The starting design was a 119-residue nanobody, modelled with its framework, CDR2 and CDR3 lying across a helix of its target, a 3'-5' exoribonuclease Rv2179c-like domain-containing protein from Hyphomicrobiales.

Target sequence: MAQDTHAVTHVMVDIETLGTAPGSAILSIGAVAFDPFTEVLGEEAEWHISLHSCTAAGLTMDPSTLLWWLEQSDAARAATFKGRGAGNRLLFVLQEFSGWLSSVRSLYAPRIWAHGASFDPILLDAAYRAVGEKAPWDFRDLRDTRTIFDLAGISSLAEYRCANDVHHSALSDAKVQARAVGDAYRLLGLVKPEVAA

Starting nanobody: QVQLQESGGGLVQPGGSLRLSCAASGFTFDEYSMSWVRQAPGEGREWVSSIRIKTGFAYYADSVKGRFTIARDNVKNTLYLLMDSLKSDDTAVYYCARFEAYPDEGESWGQGTQVTVSS

A model of the two together, with the target as the first chain:
Amino acid sequence: MAQDTHAVTHVMVDIETLGTAPGSAILSIGAVAFDPFTEVLGEEAEWHISLHSCTAAGLTMDPSTLLWWLEQSDAARAATFKGRGAGNRLLFVLQEFSGWLSSVRSLYAPRIWAHGASFDPILLDAAYRAVGEKAPWDFRDLRDTRTIFDLAGISSLAEYRCANDVHHSALSDAKVQARAVGDAYRLLGLVKPEVAA
Amino acid sequence: QVQLQESGGGLVQPGGSLRLSCAASGFTFDEYSMSWVRQAPGEGREWVSSIRIKTGFAYYADSVKGRFTIARDNVKNTLYLLMDSLKSDDTAVYYCARFEAYPDEGESWGQGTQVTVSS
């Protein structure tokens, strides 16, 4: 697939965590490249992170979030949590995520979308700092789905889900969110700029 | 049972080339992403490259981009790492790893193969 070097790549990112504040342990990362002017989803990836490696790096667990996970289905917990010591190390996963982002971007910095730009990328930035790495985005490249959903009149993500097995999968949620952003662009009449000659 | 076995390591001079192989068995090869990870003496493990087996989409750490190529052979269920323009900083044990595809699967690692770059 030829990459359009003049178009900005958009990436939807979703994480599962053991807290809601910067410094919280990150359990998984889901990411999908997409074009908001079409309904085409591109390259996707999902990583699960060893809880041991998060705590070894100084990340923390929030009691309210932990209790919330105890209330979830067995399938949701299984989709997010890994066996003790069996998961990928935080440093390794963050390096791979950076490499993946570098591979899907155009010549321009990618737009990094999240369902709450003050959550996913901010918690990820804290995790990068904890392992001595830099997040591969600038704060100006962050995009928040909640703003565009309000503008487009999208009040529910249910219609953008394809499967009915309810797992808390970061990748599945990222894909739902990306489809909804594409629909928001259509509803708002946003038109893809022409490629300059 | 998942089995990963690396081979192809050795001693090479700076600027040289090596091809690493990872024979994989015990799972449906094209349902996964696979990775190379290395560990230099006295260092932690460092991710090198990954490939989504079904599509062939490959990506690399900045330190090896342009010099290393990850590849797969779906007939032989084999993952490769083609290493060109080797530097002393590439000296490490190289591990083949399989990403989990499903929540209940553990990650699988090979035993590693030593690559030494020295004159």

Numbering runs sequentially along each chain and follows no antibody scheme. All structures and binding changes were computed from predicted complexes, and none was measured.

The binder's V37, F99 and W109 gathered around F92 of the target helix, while its S50 and Y59 hydrogen-bonded to target E96, one turn along. Binder W47 lay against target Q95, E96 and G99, and binder F57 against target E43 and W100.

The first design carried S50→P in CDR2, replacing the serine bonded to target E96. For this variant, the interface was predicted to bind far worse. No reliable pose emerged, but proline cannot donate a hydrogen bond and may also have strained the backbone. The starting design remained the running best.

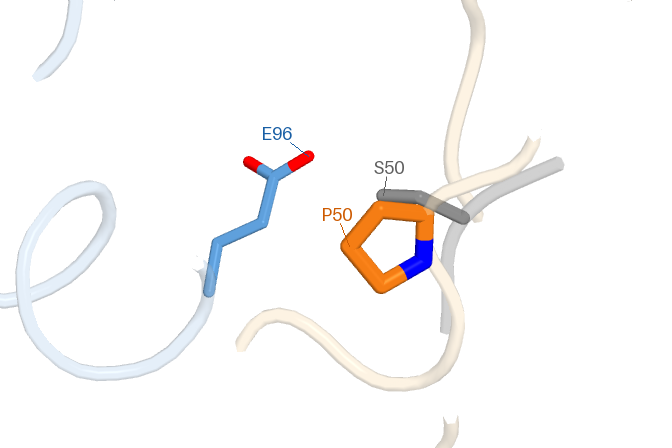
S50→P is shown beside target E96, with the old side chain gray, the new one orange and the target blue. These views use one predicted model apiece and draw its polar contacts as dashes; the text follows the consensus of the predictions, so the two can differ.

The mutation R52→K changed a CDR2 arginine that only grazed target E44. With it applied, predicted binding was enhanced, and it was carried forward. The lysine formed a salt bridge with target E43 and a hydrogen bond to the E44 backbone. Both side chains are positive, so the gain probably came from a better fit against this acidic strand.

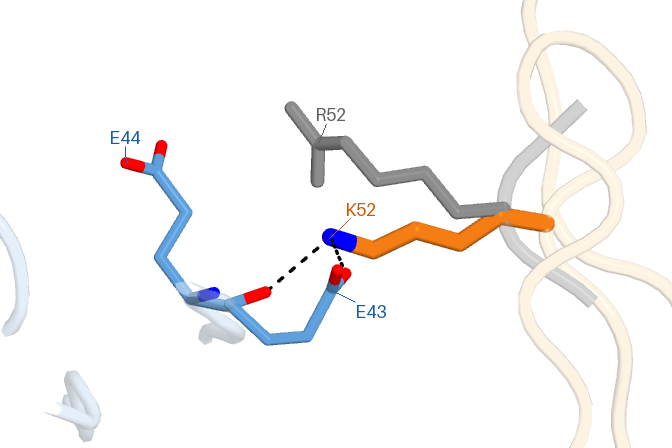
R52→K is shown with target E43 and E44.

The next design paired Y59→M in CDR2 with F99→R in CDR3. The tyrosine had rested on target E96, G99 and W100, and the phenylalanine on N88 and E96. Benchmarked against the running best, the pair ranked about equally for predicted binding and was set aside. Methionine kept the same packing, while arginine touched N88 and formed a salt bridge with E96. Binder F57 also gained contact with target W100, S103 and V104. Either mutation could have masked a cost of the other.

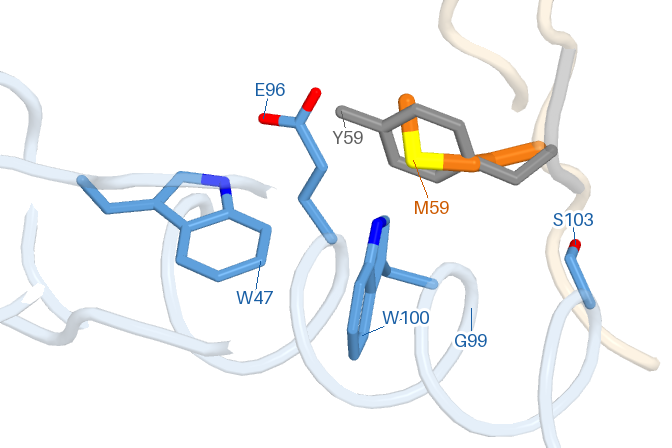
Y59→M is shown with target E96, G99 and W100.

K52→Y replaced the lysine that held target E43 and E44. The modelled interface bound far worse, and lysine stayed. The variant could not be placed with confidence; plausibly, a bulky neutral ring was no substitute for the charge pair.

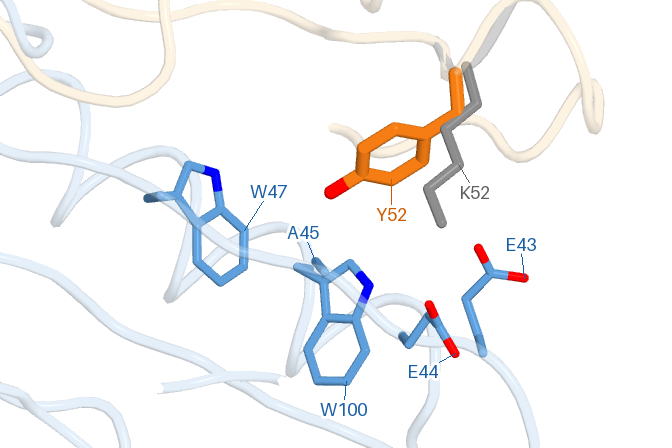
K52→Y is shown near target E43, E44 and A45.

In CDR3, E107→I changed a glutamate that made a salt bridge with target R89 and a hydrogen bond to its backbone. With isoleucine there, computed binding was greatly reduced, and the mutation was dropped. There was no dependable pose to inspect, but a hydrocarbon side chain could supply neither interaction.

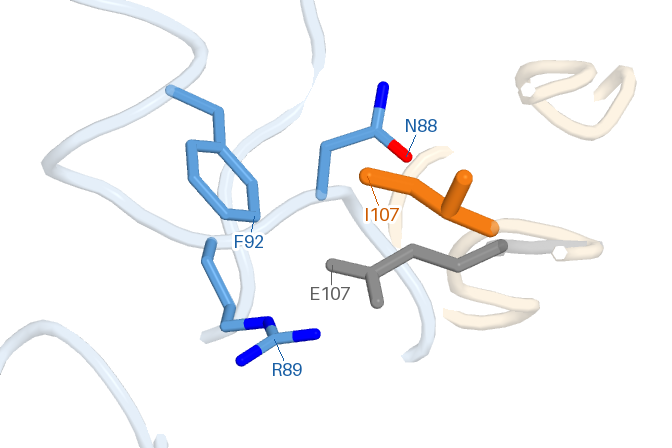
E107→I is shown with target N88, R89 and F92.

Next door, G106→D replaced a glycine that lightly brushed target A86. Against the running best, this design ranked higher for predicted binding and took its place. The aspartate made no lasting contact with the target, so the contacts did not explain the gain.

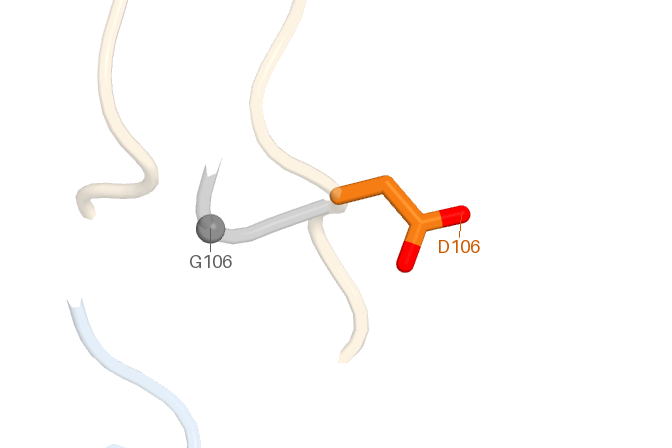
G106→D is shown with no target residue close enough to draw.

Y102→D altered a CDR3 tyrosine that skimmed target K82. The interface was predicted to bind much as before, and tyrosine was retained. Although opposite in charge to K82, the aspartate found no steady partner, suggesting that little had been lost or gained at this edge.

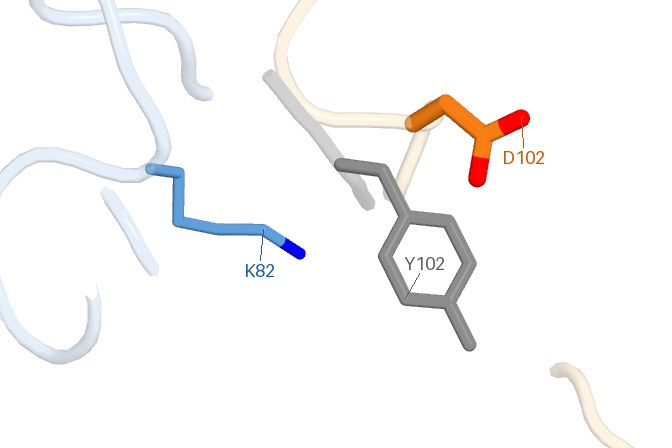
Y102→D is shown with target K82.

Y59→L replaced the tyrosine that now hydrogen-bonded to target E96 while covering E96, G99 and W100. With leucine in place, expected binding fell sharply, and the running best stood. No trustworthy pose was found. Methionine also lacks a hydroxyl and had been tolerated, so leucine's branched shape may have fitted poorly, or F99→R may have compensated in that earlier design.

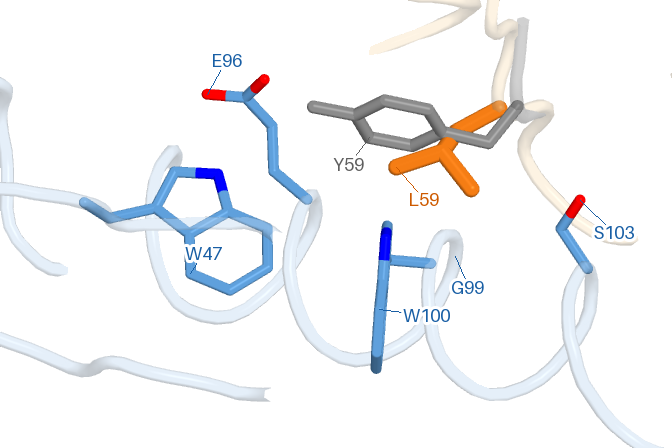
Y59→L is shown with target E96, G99 and W100.

K52→A shortened the side chain that reached target E43 and the E44 backbone. It ranked far below the running best for predicted binding and was discarded. The binder's placement was uncertain. A small and a large neutral residue had now both failed here, which pointed to the loss of lysine's charged tip more than to crowding.

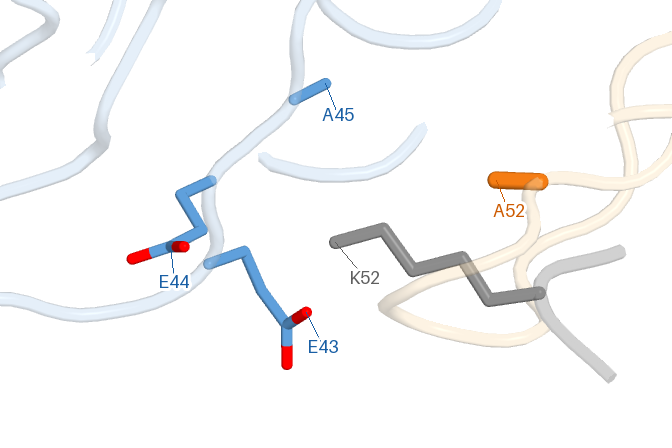
K52→A is shown with target E43, E44 and A45.

E100→S and E107→D came together in CDR3. E100 had touched target G87 and hydrogen-bonded to its backbone, while E107 had paired with target R89. For this variant, the modelled interface bound worse, and neither mutation was kept. Neither new residue held a steady contact. Aspartate may have been too short to reach R89, although its effect could not be separated from the serine's.

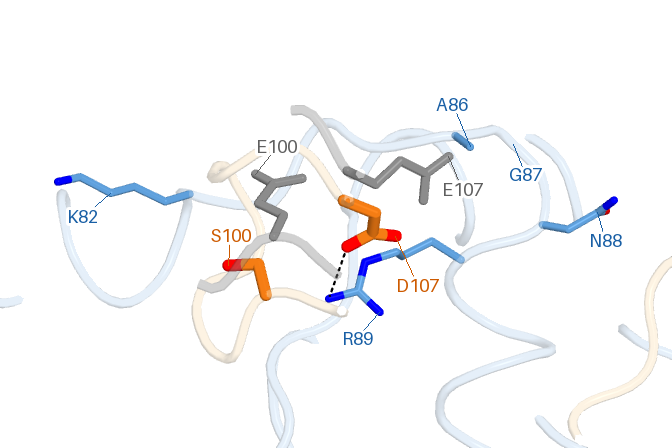
E100→S and E107→D are shown near target G87, N88 and R89.

F57→Y added a hydroxyl to a CDR2 ring that leaned on target E43. With it applied, predicted binding was roughly maintained, and phenylalanine stayed. The tyrosine still met E43 and also touched target S103, hydrogen-bonding to both its side chain and its backbone. Those bonds perhaps only repaid the cost of taking polar groups out of water.

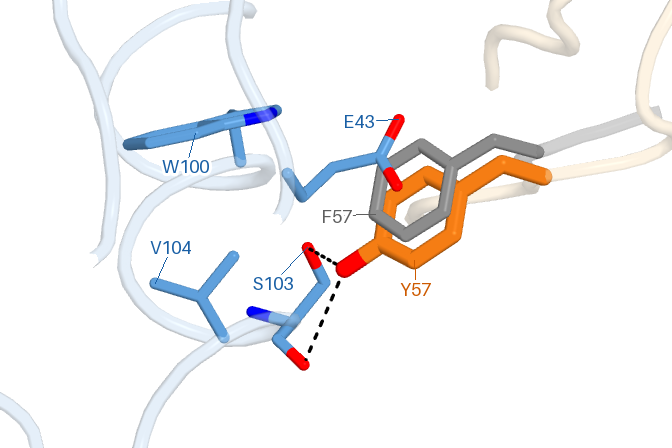
F57→Y is shown with target E43, W100, S103 and V104.

S50→V again changed the serine that hydrogen-bonded to target E96. Compared with the running best, it ranked far lower for computed binding and was rejected. Like proline, valine gave no convincing pose. Both put hydrocarbon where a hydroxyl had met a carboxylate, which suggested a need for a small hydrogen-bond donor.

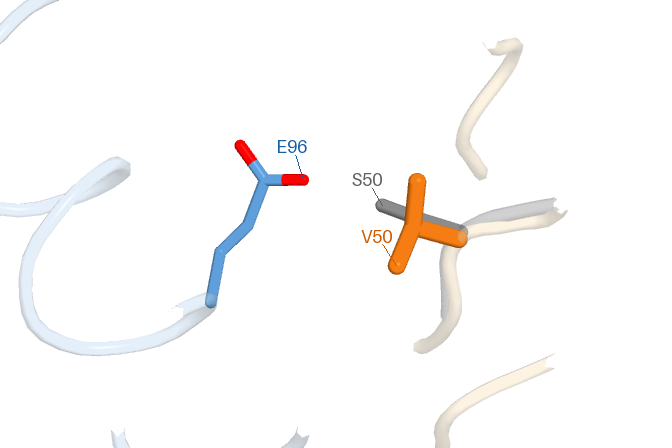
S50→V is shown with target E96.

Y102→T put a smaller polar residue where tyrosine made glancing contact with target K82. The interface was predicted to bind better, and this design became the running best. Threonine touched K82 just as faintly, leaving the gain unexplained by contacts. Smaller size alone seemed insufficient, since aspartate had not helped.

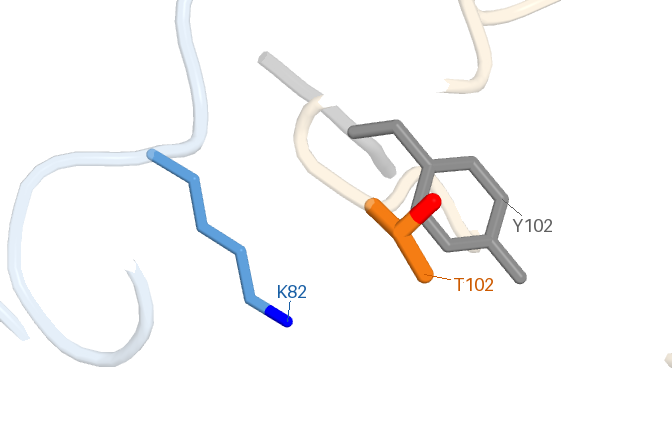
Y102→T is shown with target K82.

E100→A was combined with D106→G, which restored the starting glycine. Neither acidic residue had a stable target contact in the running best. With both mutations applied, computed binding was enhanced, and both were carried forward. A100 settled against target G87 and used its backbone to hydrogen-bond to N88, while G106 brushed A86 and G87.

Other CDR3 contacts shifted too. Binder F99 traded target G87 for N88, binder P103 met target H48, and binder E105 formed a backbone-to-backbone hydrogen bond with G87, while binder E107 let go of target G85 and A86. Smaller, uncharged residues may have let the two loops fit together better, but neither mutation could be credited alone.

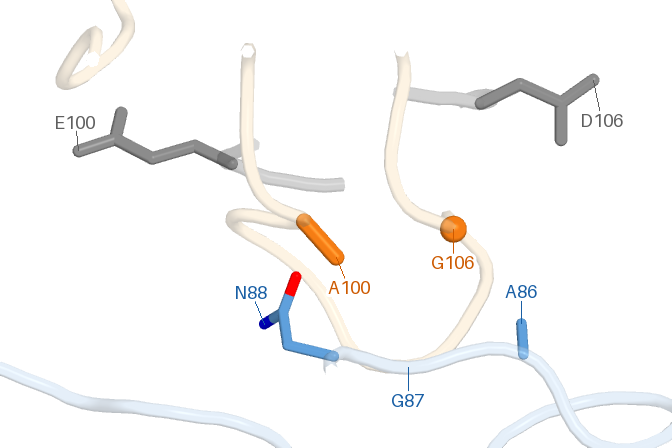
E100→A and D106→G are shown with target A86, G87 and N88.

Another CDR3 design joined F99→T with D104→W. F99 had pressed against target N88, F92 and E96, whereas D104 had scarcely reached target K82, G83 and A86. Benchmarked against the running best, the pair ranked far lower for predicted binding and was dropped. Tryptophan lay on target A79 and K82, but threonine only grazed N88 and E96. Binder Y59 also lost its hydrogen bond to E96, and binder E107 its packing against R89. New contact at the rim probably could not offset losses at the center, though the mutations were not tested separately.

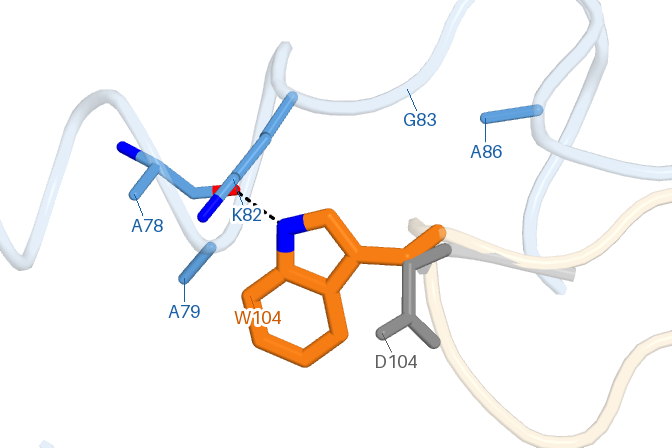
D104→W is shown with target A79, K82, G83 and A86.

In CDR2, F57→L and Y59→S replaced two aromatic residues. F57 had covered target E43, W100, S103 and V104, and Y59 had lain on target E96, G99 and W100 while hydrogen-bonding to E96. The modelled interface bound far worse, and the running best was unchanged. Leucine retained only E43 and serine only G99. Neither reached W100, suggesting that the two rings together had supplied the breadth to cover this stretch of helix.

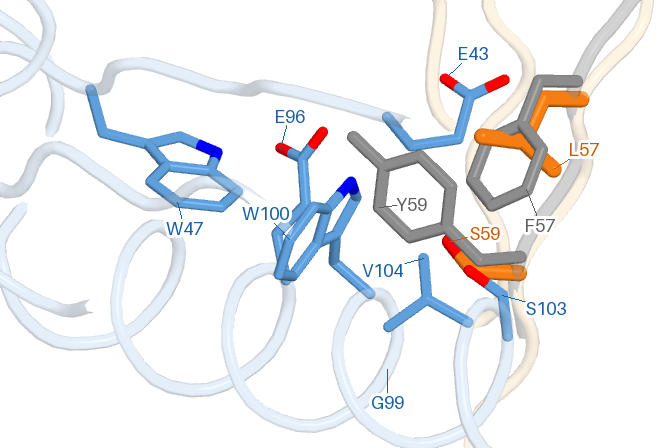
F57→L and Y59→S are shown with target E43, E96, G99 and W100.

The best design overall carried R52→K, E100→A and Y102→T, with position 106 back at glycine. It ranked far above the start for predicted binding, and its interface was modelled with confidence.

Final nanobody: QVQLQESGGGLVQPGGSLRLSCAASGFTFDEYSMSWVRQAPGEGREWVSSIKIKTGFAYYADSVKGRFTIARDNVKNTLYLLMDSLKSDDTAVYYCARFAATPDEGESWGQGTQVTVSS

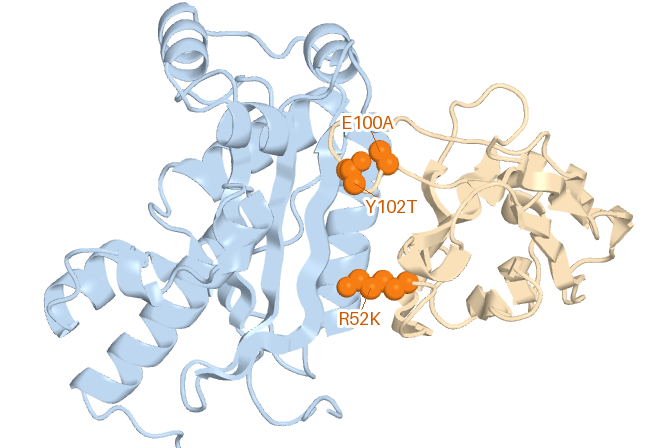
The final complex is shown with the target pale blue, the binder pale orange and the side chains that differ from the start as orange spheres.

For this target, the predictions favored a binder that covered the helix with hydrophobic and aromatic side chains: V37, F99 and W109 around target F92, W47 beside target Q95, and F57 and Y59 over target W100. They also favored three polar anchors: a small hydroxyl at position 50 for target E96, a lysine at 52 for target E43 and E44, and a glutamate at 107 for target R89. Facing the target's loop, CDR3 did best with threonine at 102 and the combination of alanine at 100 and glycine at 106. The predictions argued against removing an anchor's charge or hydroxyl, against leucine at 59 and, on the evidence of paired mutations, against shrinking the central aromatic residues.